The target is the RNA polymerase sigma-70 factor from Carboxylicivirga.

Target sequence: MKANKALVNKLAKGDIRAFDQLFEQYSQRLYAFAFKYLKSEVEAEGLVQEVFIKIWNKRQQLNADKSFHSYLFTIAFNQVKKHFEKRQVIHNMVDVLAPDIADDSTEKGILYRSILHQVIDLLNELPEKKRKIFEMSRFQGLPSKEIAKNIGLAPKTVDNQISEVIHYLKERVDISDIAVVLMIFMMY

Starting minibinder sequence: MEWYISRIRAKGYTPEQIRDMALFLDPMLELALIQVELPPEHAKVTIEGGDTIVVEVSKEFLDRFLQ

The predicted pose of the binder on its target:
């Protein structure tokens, strides 16, 4: 992490050697991640290239105090996720994670099969600031300190806001703690 | 290490669909572990009996992720 911090600071200033060093540090891990799930050398190579193109294009927005590793793999995961979306995998996961739906009622089955839509609707009912904090944390992978800086709150307050959103969802959707985790990643 | 286990019964799906669902859970959990700064040993996904996806995560993972 400390060695990465120095390279991230240099990269943010446009240092091409720092970019090359970060690429050398992460390219094989990123490729292995991508290939494990995409099962294609061409797609895995393309994913690695696309991730680092995005890093270079947004280099001036990088913060050396935030986890570069987490940001890098959030981008990679979103590319892998698109692969599974094309195969209906995410839809099938939502169906199997849904609360027990009574087989003797088609109306109940339709209502509960839209659990993902319920979570989206519940998030949209939140005050915009609270929803934005949650999205920055879980969908953009930003650490609480960076979110706090952007929103003008203390990091502890940001952590509390995120916990409140998770609690709010768990109270209103009858699913397990593990299912909550999985649903969060399937929404975006 | 304390473990929490979820067994997800995937009745009505083909073996290929079940494998794909389990395969998708791996990168999801891998990213979640990275976000909470835990090593890969804190989560695993397996398939039992051909129709049940088993997700195992450590208590520390859930505590950090869900607070």
């Amino acid at each position: 992490m400390k060695a990465n911090k120095a390279l991230v600071n240099k990269l943010a200033k446009g240092d091409i050697r720092a970019f090359d060093q970060l690429f050398e540090q992460y390219s094989q891990r990123l490729y292995a991640f991508a290939f494990k799930y995409l099962k294609s050398e061409v797609e895995a190579e393309g994913l690695v290239q696309e991730v680092f193109i995005k890093i270079w294009n947004k280099r001036q927005q990088l913060n050396a105090d935030k986890s570069f590793h987490s940001y890098l793999f959030t981008i990679a995961f979103n590319q892998v996720k698109k692969h599974f979306e094309k195969r209906q995998v995410i839809h099938n996961m939502v169906d199997v994670l849904a609360p027990d739906i009574a087989d003797d009622s088609t109306e109940k089955g339709i209502l509960y099969r839209s659990i993902l839509h319920q979570v989206i609707d519940l998030l949209n009912e939140l005050p915009e600031k609270k929803r934005k904090i949650f999205e920055m944390s879980r969908f953009q992978g930003l650490p609480s300190k960076e979110i706090a800086k952007n929103i003008g709150l203390a990091p502890k307050t940001v952590d509390n806001q995120i916990s409140e959103v998770i609690h709010y969802l768990k109270e209103r959707v009858d699913i397990s703690d593990i299912a909550v985790v999985l649903m969060i990643f399937m929404m975006y | 290490m304390e473990w929490y286990i979820s067994r997800i019964r995937a009745k009505g799906y083909t073996p290929e669909q079940i494998r794909d669902m389990a395969l998708f859970l791996d990168p999801m959990l891998e990213l979640a572990l990275i976000q909470v700064e835990l090593p890969p040993e804190h989560a695993k996904v397996t398939i039992e009996g051909g129709d049940t996806i088993v997700v195992e995560v450590s208590k520390e993972f859930l505590d950090r992720f869900l607070q």

Every structure and effect described here rests on computational prediction rather than measurement.

## Design 1: I34D

One would expect the I34D variant to bind more weakly than the starting minibinder, which serves as the reference until a design improves on it. The binder's I34, in its first helix, lies against target residues H69, S70 and F73. With aspartate there, no reliable pose emerges. A short, charged side chain is probably a poor partner for the F73 ring, and isoleucine stays.

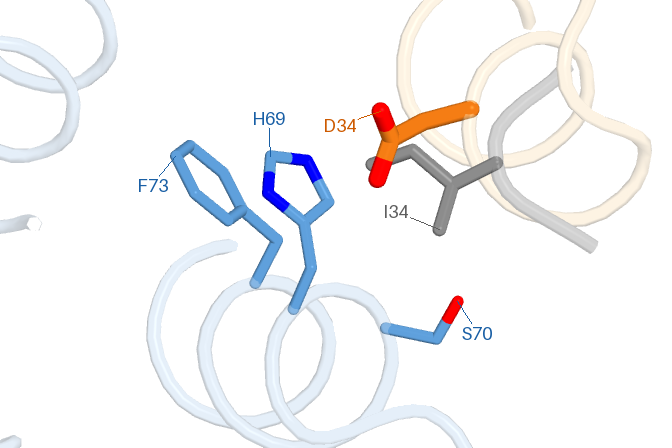
I34D beside target H69, S70 and F73, with the old side chain in gray, the new one in orange and target residues in blue. In every panel, a dashed line is a polar contact in that particular model; the discussion ignores those that don't recur across predictions.

## Design 2: Y13S/I34E

With Y13S/I34E, the binder is predicted to hold the target more loosely. In the reference, the loop residue Y13 rests on target N92 and V96. The variant gives up that ring, again puts an acid at position 34, and cannot be placed with confidence. Either mutation could be responsible, and neither is kept.

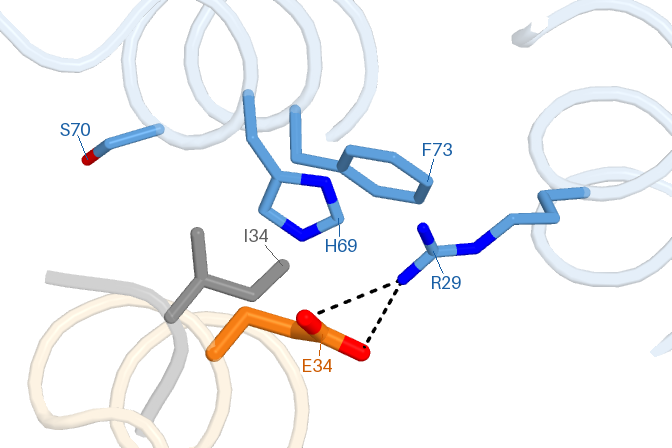
I34E with target R29, H69, S70 and F73.

## Design 3: L25F

In silico, the affinity of the L25F variant improves over the reference. Leucine at this first-helix position touches only M93 of the target. Phenylalanine keeps that contact and extends to A179 and L182, while the binder's A32 gains a contact with target M186. The larger ring appears to cover nonpolar surface that leucine cannot reach. This design becomes the reference.

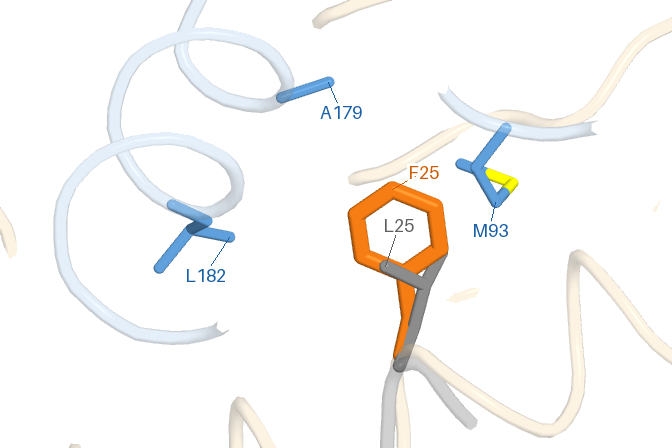
L25F among target M93, A179 and L182.

## Design 4: L31Y

Introduced into the binder, L31Y severely compromises predicted affinity. L31 projects from the first helix onto target F73, T74, F77 and M186, a largely hydrophobic patch. The tyrosine variant has no dependable pose to inspect, but the site plausibly lacks either room for the ring or a partner for its hydroxyl. Leucine is retained.

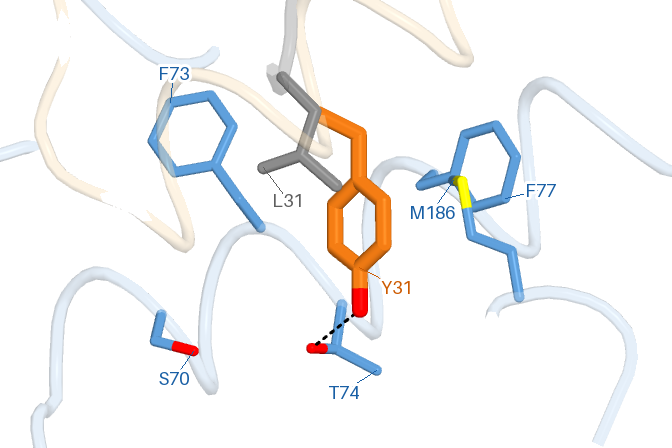
L31Y with target F73, T74, F77 and M186.

## Design 5: F24V

In the case of F24V, modelled binding suffers. The F24 ring, also on the first helix, spans target F77, K81, F84, I90 and M187. Valine keeps F84 and I90 and picks up V89, but loses the others. A new contact between the binder's P27 and target F84 does not make up the difference. The site seems to need reach as well as hydrophobicity, and F24 stays.

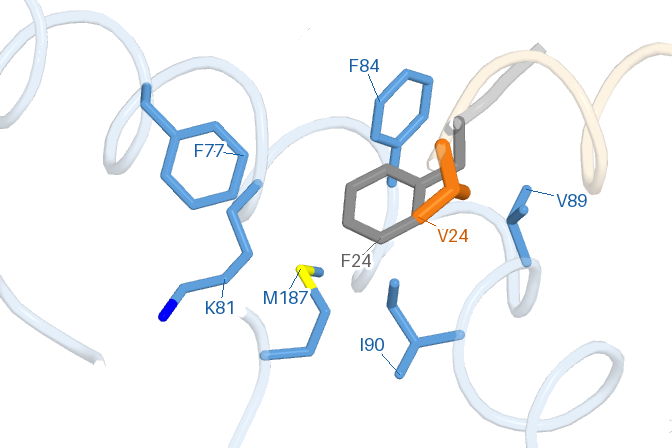
F24V amid target F77, K81, F84, V89, I90 and M187.

## Design 6: D20E/P27A

The D20E/P27A mutant looks like a large improvement in predicted binding. Both positions lie in the first helix. E20 preserves the aspartate's salt bridge to target R87 and its contact with V89. A27 sits against target Y37 and F77, as proline does, but no longer reaches V80. Elsewhere, the binder's Y13 gains a hydrogen bond to target D95, and its E16 and D26 form salt bridges to target R87 and K36, respectively.

Alanine restores a backbone NH and may let the helix settle more favorably, while the longer glutamate may meet R87 more easily. Their contributions cannot be separated, and both pass into the new reference.

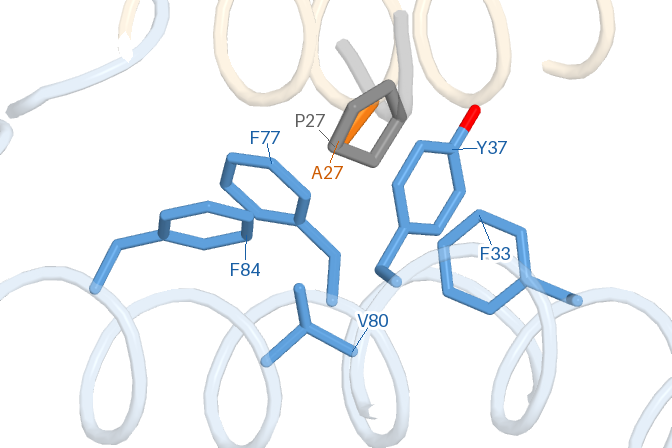
P27A with target F33, Y37, F77, V80 and F84.

## Design 7: Y13L/I34Y

One would expect Y13L/I34Y to bind far more weakly than the reference. L13 still touches target N92 and V96 but cannot hydrogen-bond to D95, and Y34 meets the same target residues as isoleucine, H69 and F73. The binder's M28 loses target M183, although E20, F24 and F25 gain contacts. The missing hydrogen bond or the bulk at position 34 may matter, but the contacts hardly explain so large a decline. The pair is discarded.

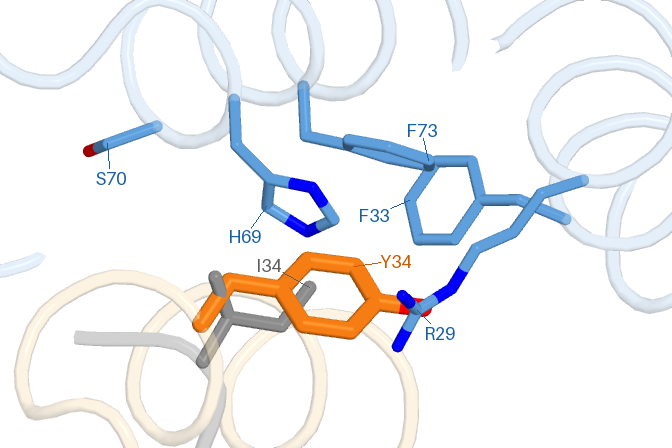
I34Y near target F33, H69, S70 and F73.

## Design 8: L66F

With L66F, the binder is predicted to bind much like the reference. L66, in the second helix, touches target I175, and phenylalanine adds K170, V181 and F185. The binder's S6 also gains hydrogen bonds to the target backbone at I178 and A179. The added contacts bring no evident benefit, so leucine remains.

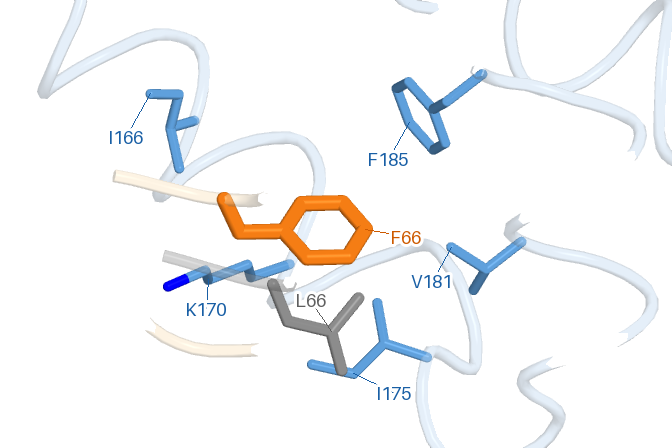
L66F with target K170, I175, V181 and F185.

## Design 9: E20L/A27Y

In silico, the affinity of E20L/A27Y declines sharply. L20 gives up the salt bridge to target R87 and lies against F84 instead. Y27 contacts target F33, F73, T74 and F77, with a hydrogen bond to T74, but the binder shifts as a whole: its I8 leaves target V96 and L97, and its Y13 leaves N92. The large ring may force this displacement, and the lost charge pair may contribute. Neither mutation is carried forward.

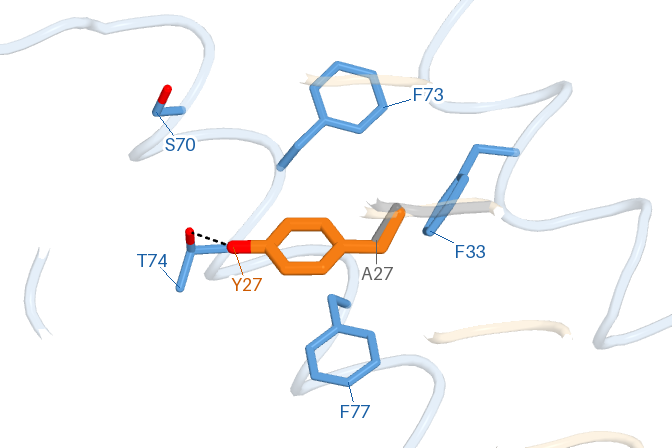
A27Y with target F33, F73, T74 and F77, the old binder laid onto the new pose.

## Design 10: Y13K

Introduced into the binder's loop, Y13K leaves predicted affinity essentially conserved. Lysine maintains contact with target N92 and V96, hydrogen-bonds to N92, and replaces the hydrogen bond to D95 with a salt bridge. A long side chain with a polar tip can apparently stand in for tyrosine. With no clear gain, the reference keeps Y13.

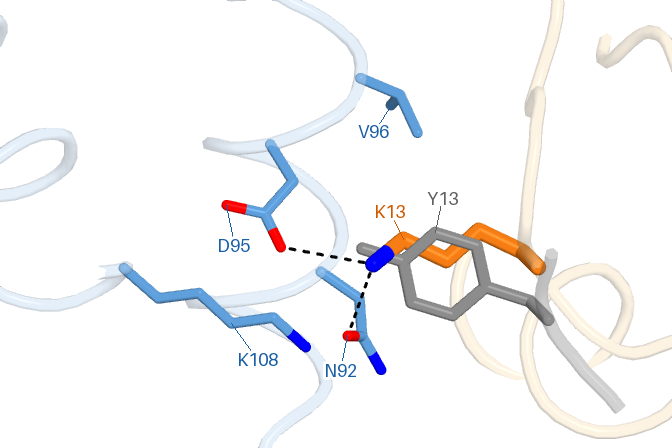
Y13K beside target N92, D95 and V96.

## Design 11: F25Y

As for F25Y, computed binding is largely unaffected. Tyrosine retains target M93 and A179 and trades M183 for L182. The binder's S6 gains hydrogen bonds to the target backbone, while its Y13 loses the one to D95. An aromatic ring seems to be the useful feature at position 25, with the hydroxyl merely tolerated. F25 stays.

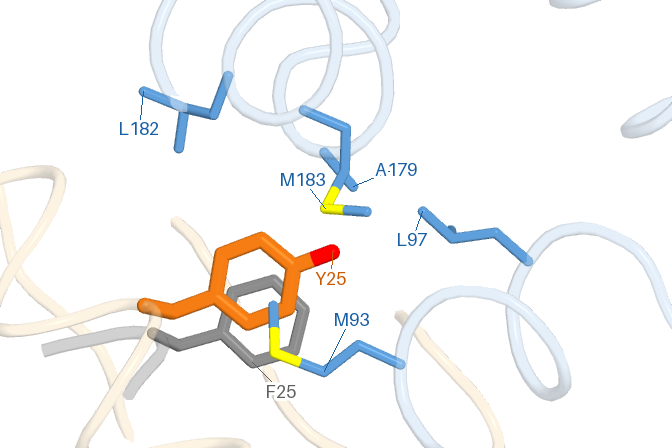
F25Y among target M93, A179, L182 and M183.

## Design 12: R7E/E56G

The R7E/E56G mutant looks like an even trade in the prediction. Position 7, in the first strand, only grazes target K108 whichever charge it carries. E56, in the third strand, brushes target I178, and glycine there makes no lasting contact. Both positions are probably too peripheral to matter much, and the reference stands.

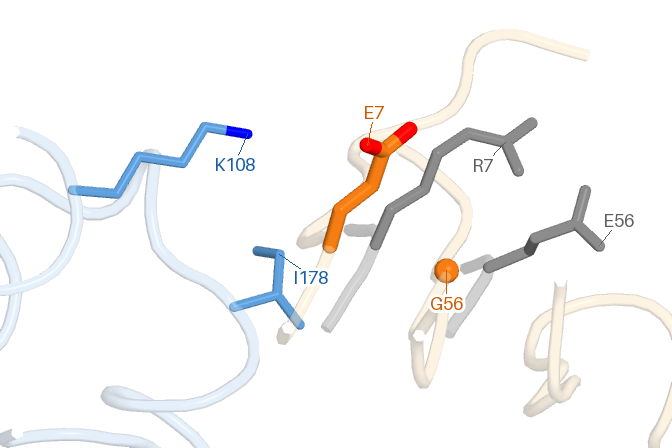
R7E and E56G with target K108 and I178.

## Design 13: Y4F

One would expect the Y4F variant to bind about as tightly as the reference. Either ring at this first-strand position makes only glancing contact with target I178, which suggests that the hydroxyl has little role in recognition. The mutation is not adopted.

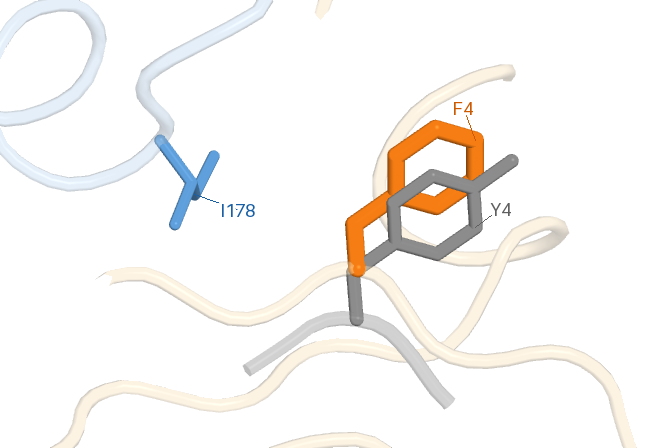
Y4F near target I178.

## Design 14: A27L

With A27L, the binder is predicted to hold the target far more loosely. Leucine keeps alanine's contacts with target Y37 and F77 and adds F33, V80 and F84. One helical turn away, however, the binder's F24 loses target F77 and picks up V89. This single mutation supports the inference that position 27 has little room, so that a bulky side chain gains contacts by disturbing its neighbors. Alanine is retained.

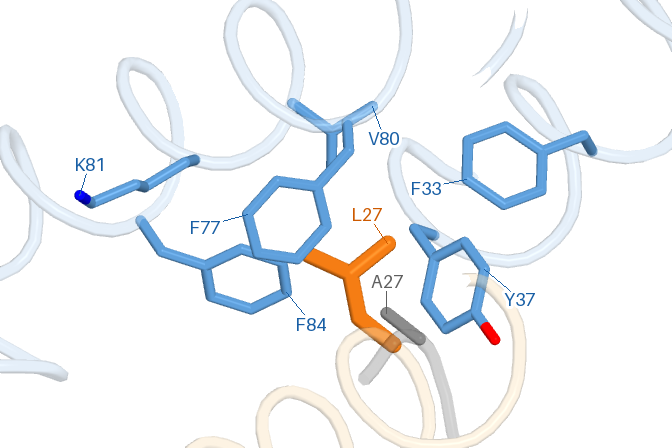
A27L amid target F33, Y37, F77, V80 and F84.

## Design 15: E16R

In silico, the affinity of E16R is on par with the reference. The mutation replaces a salt bridge from the first helix to target R87 with two positive charges close together. These contacts do not explain the tolerance, though flexible side chains and screening by water may soften the repulsion. E16 stays.

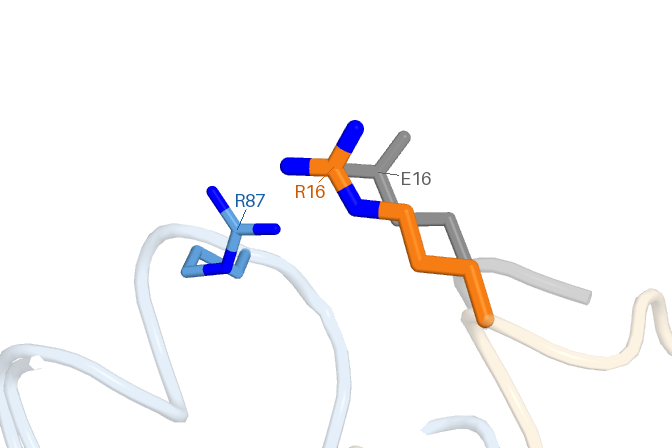
E16R beside target R87.

## What the target asks of a binder

The best design overall is design 6, which carries D20E/L25F/P27A and is predicted to bind far better than the starting minibinder.

Final sequence: MEWYISRIRAKGYTPEQIREMALFFDAMLELALIQVELPPEHAKVTIEGGDTIVVEVSKEFLDRFLQ

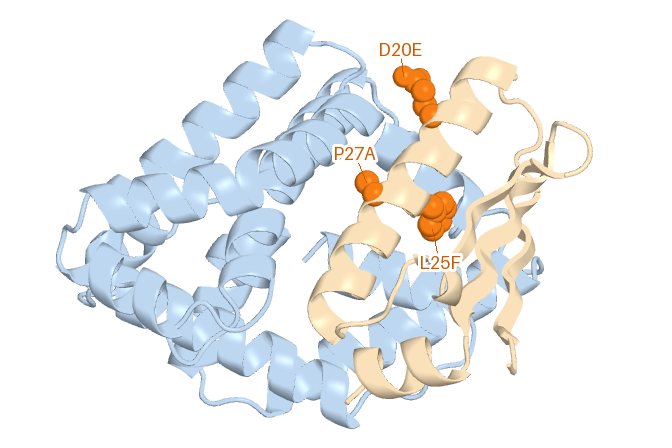
The final complex, with the target in pale blue, the binder in pale orange and side chains that differ from the start as orange spheres.

The predictions favor a first helix whose nonpolar side chains match the target's surface in size. On the binder, that means phenylalanine at 24 against target F77, F84 and I90; an aromatic ring at 25 against M93 and A179; a small alanine at 27 against Y37 and F77; leucine at 31 against F73, T74 and F77; and isoleucine at 34 against H69 and F73.

Polar contacts border this core. In the favored design, the binder's E20, which arrives together with A27, pairs with target R87, and its D26 and E30 pair with K36. Binder position 13 accepts tyrosine or lysine, each able to lie on target V96 and reach D95.

The predictions disfavor bulk at 27, tyrosine at 31, valine at 24 and aspartate at 34. Glutamate and tyrosine at 34 are also suspect, although each is tested only alongside another mutation. The substitutions tried at 4, 7, 16, 56 and 66 make little difference, and added contacts alone are no assurance of better predicted binding.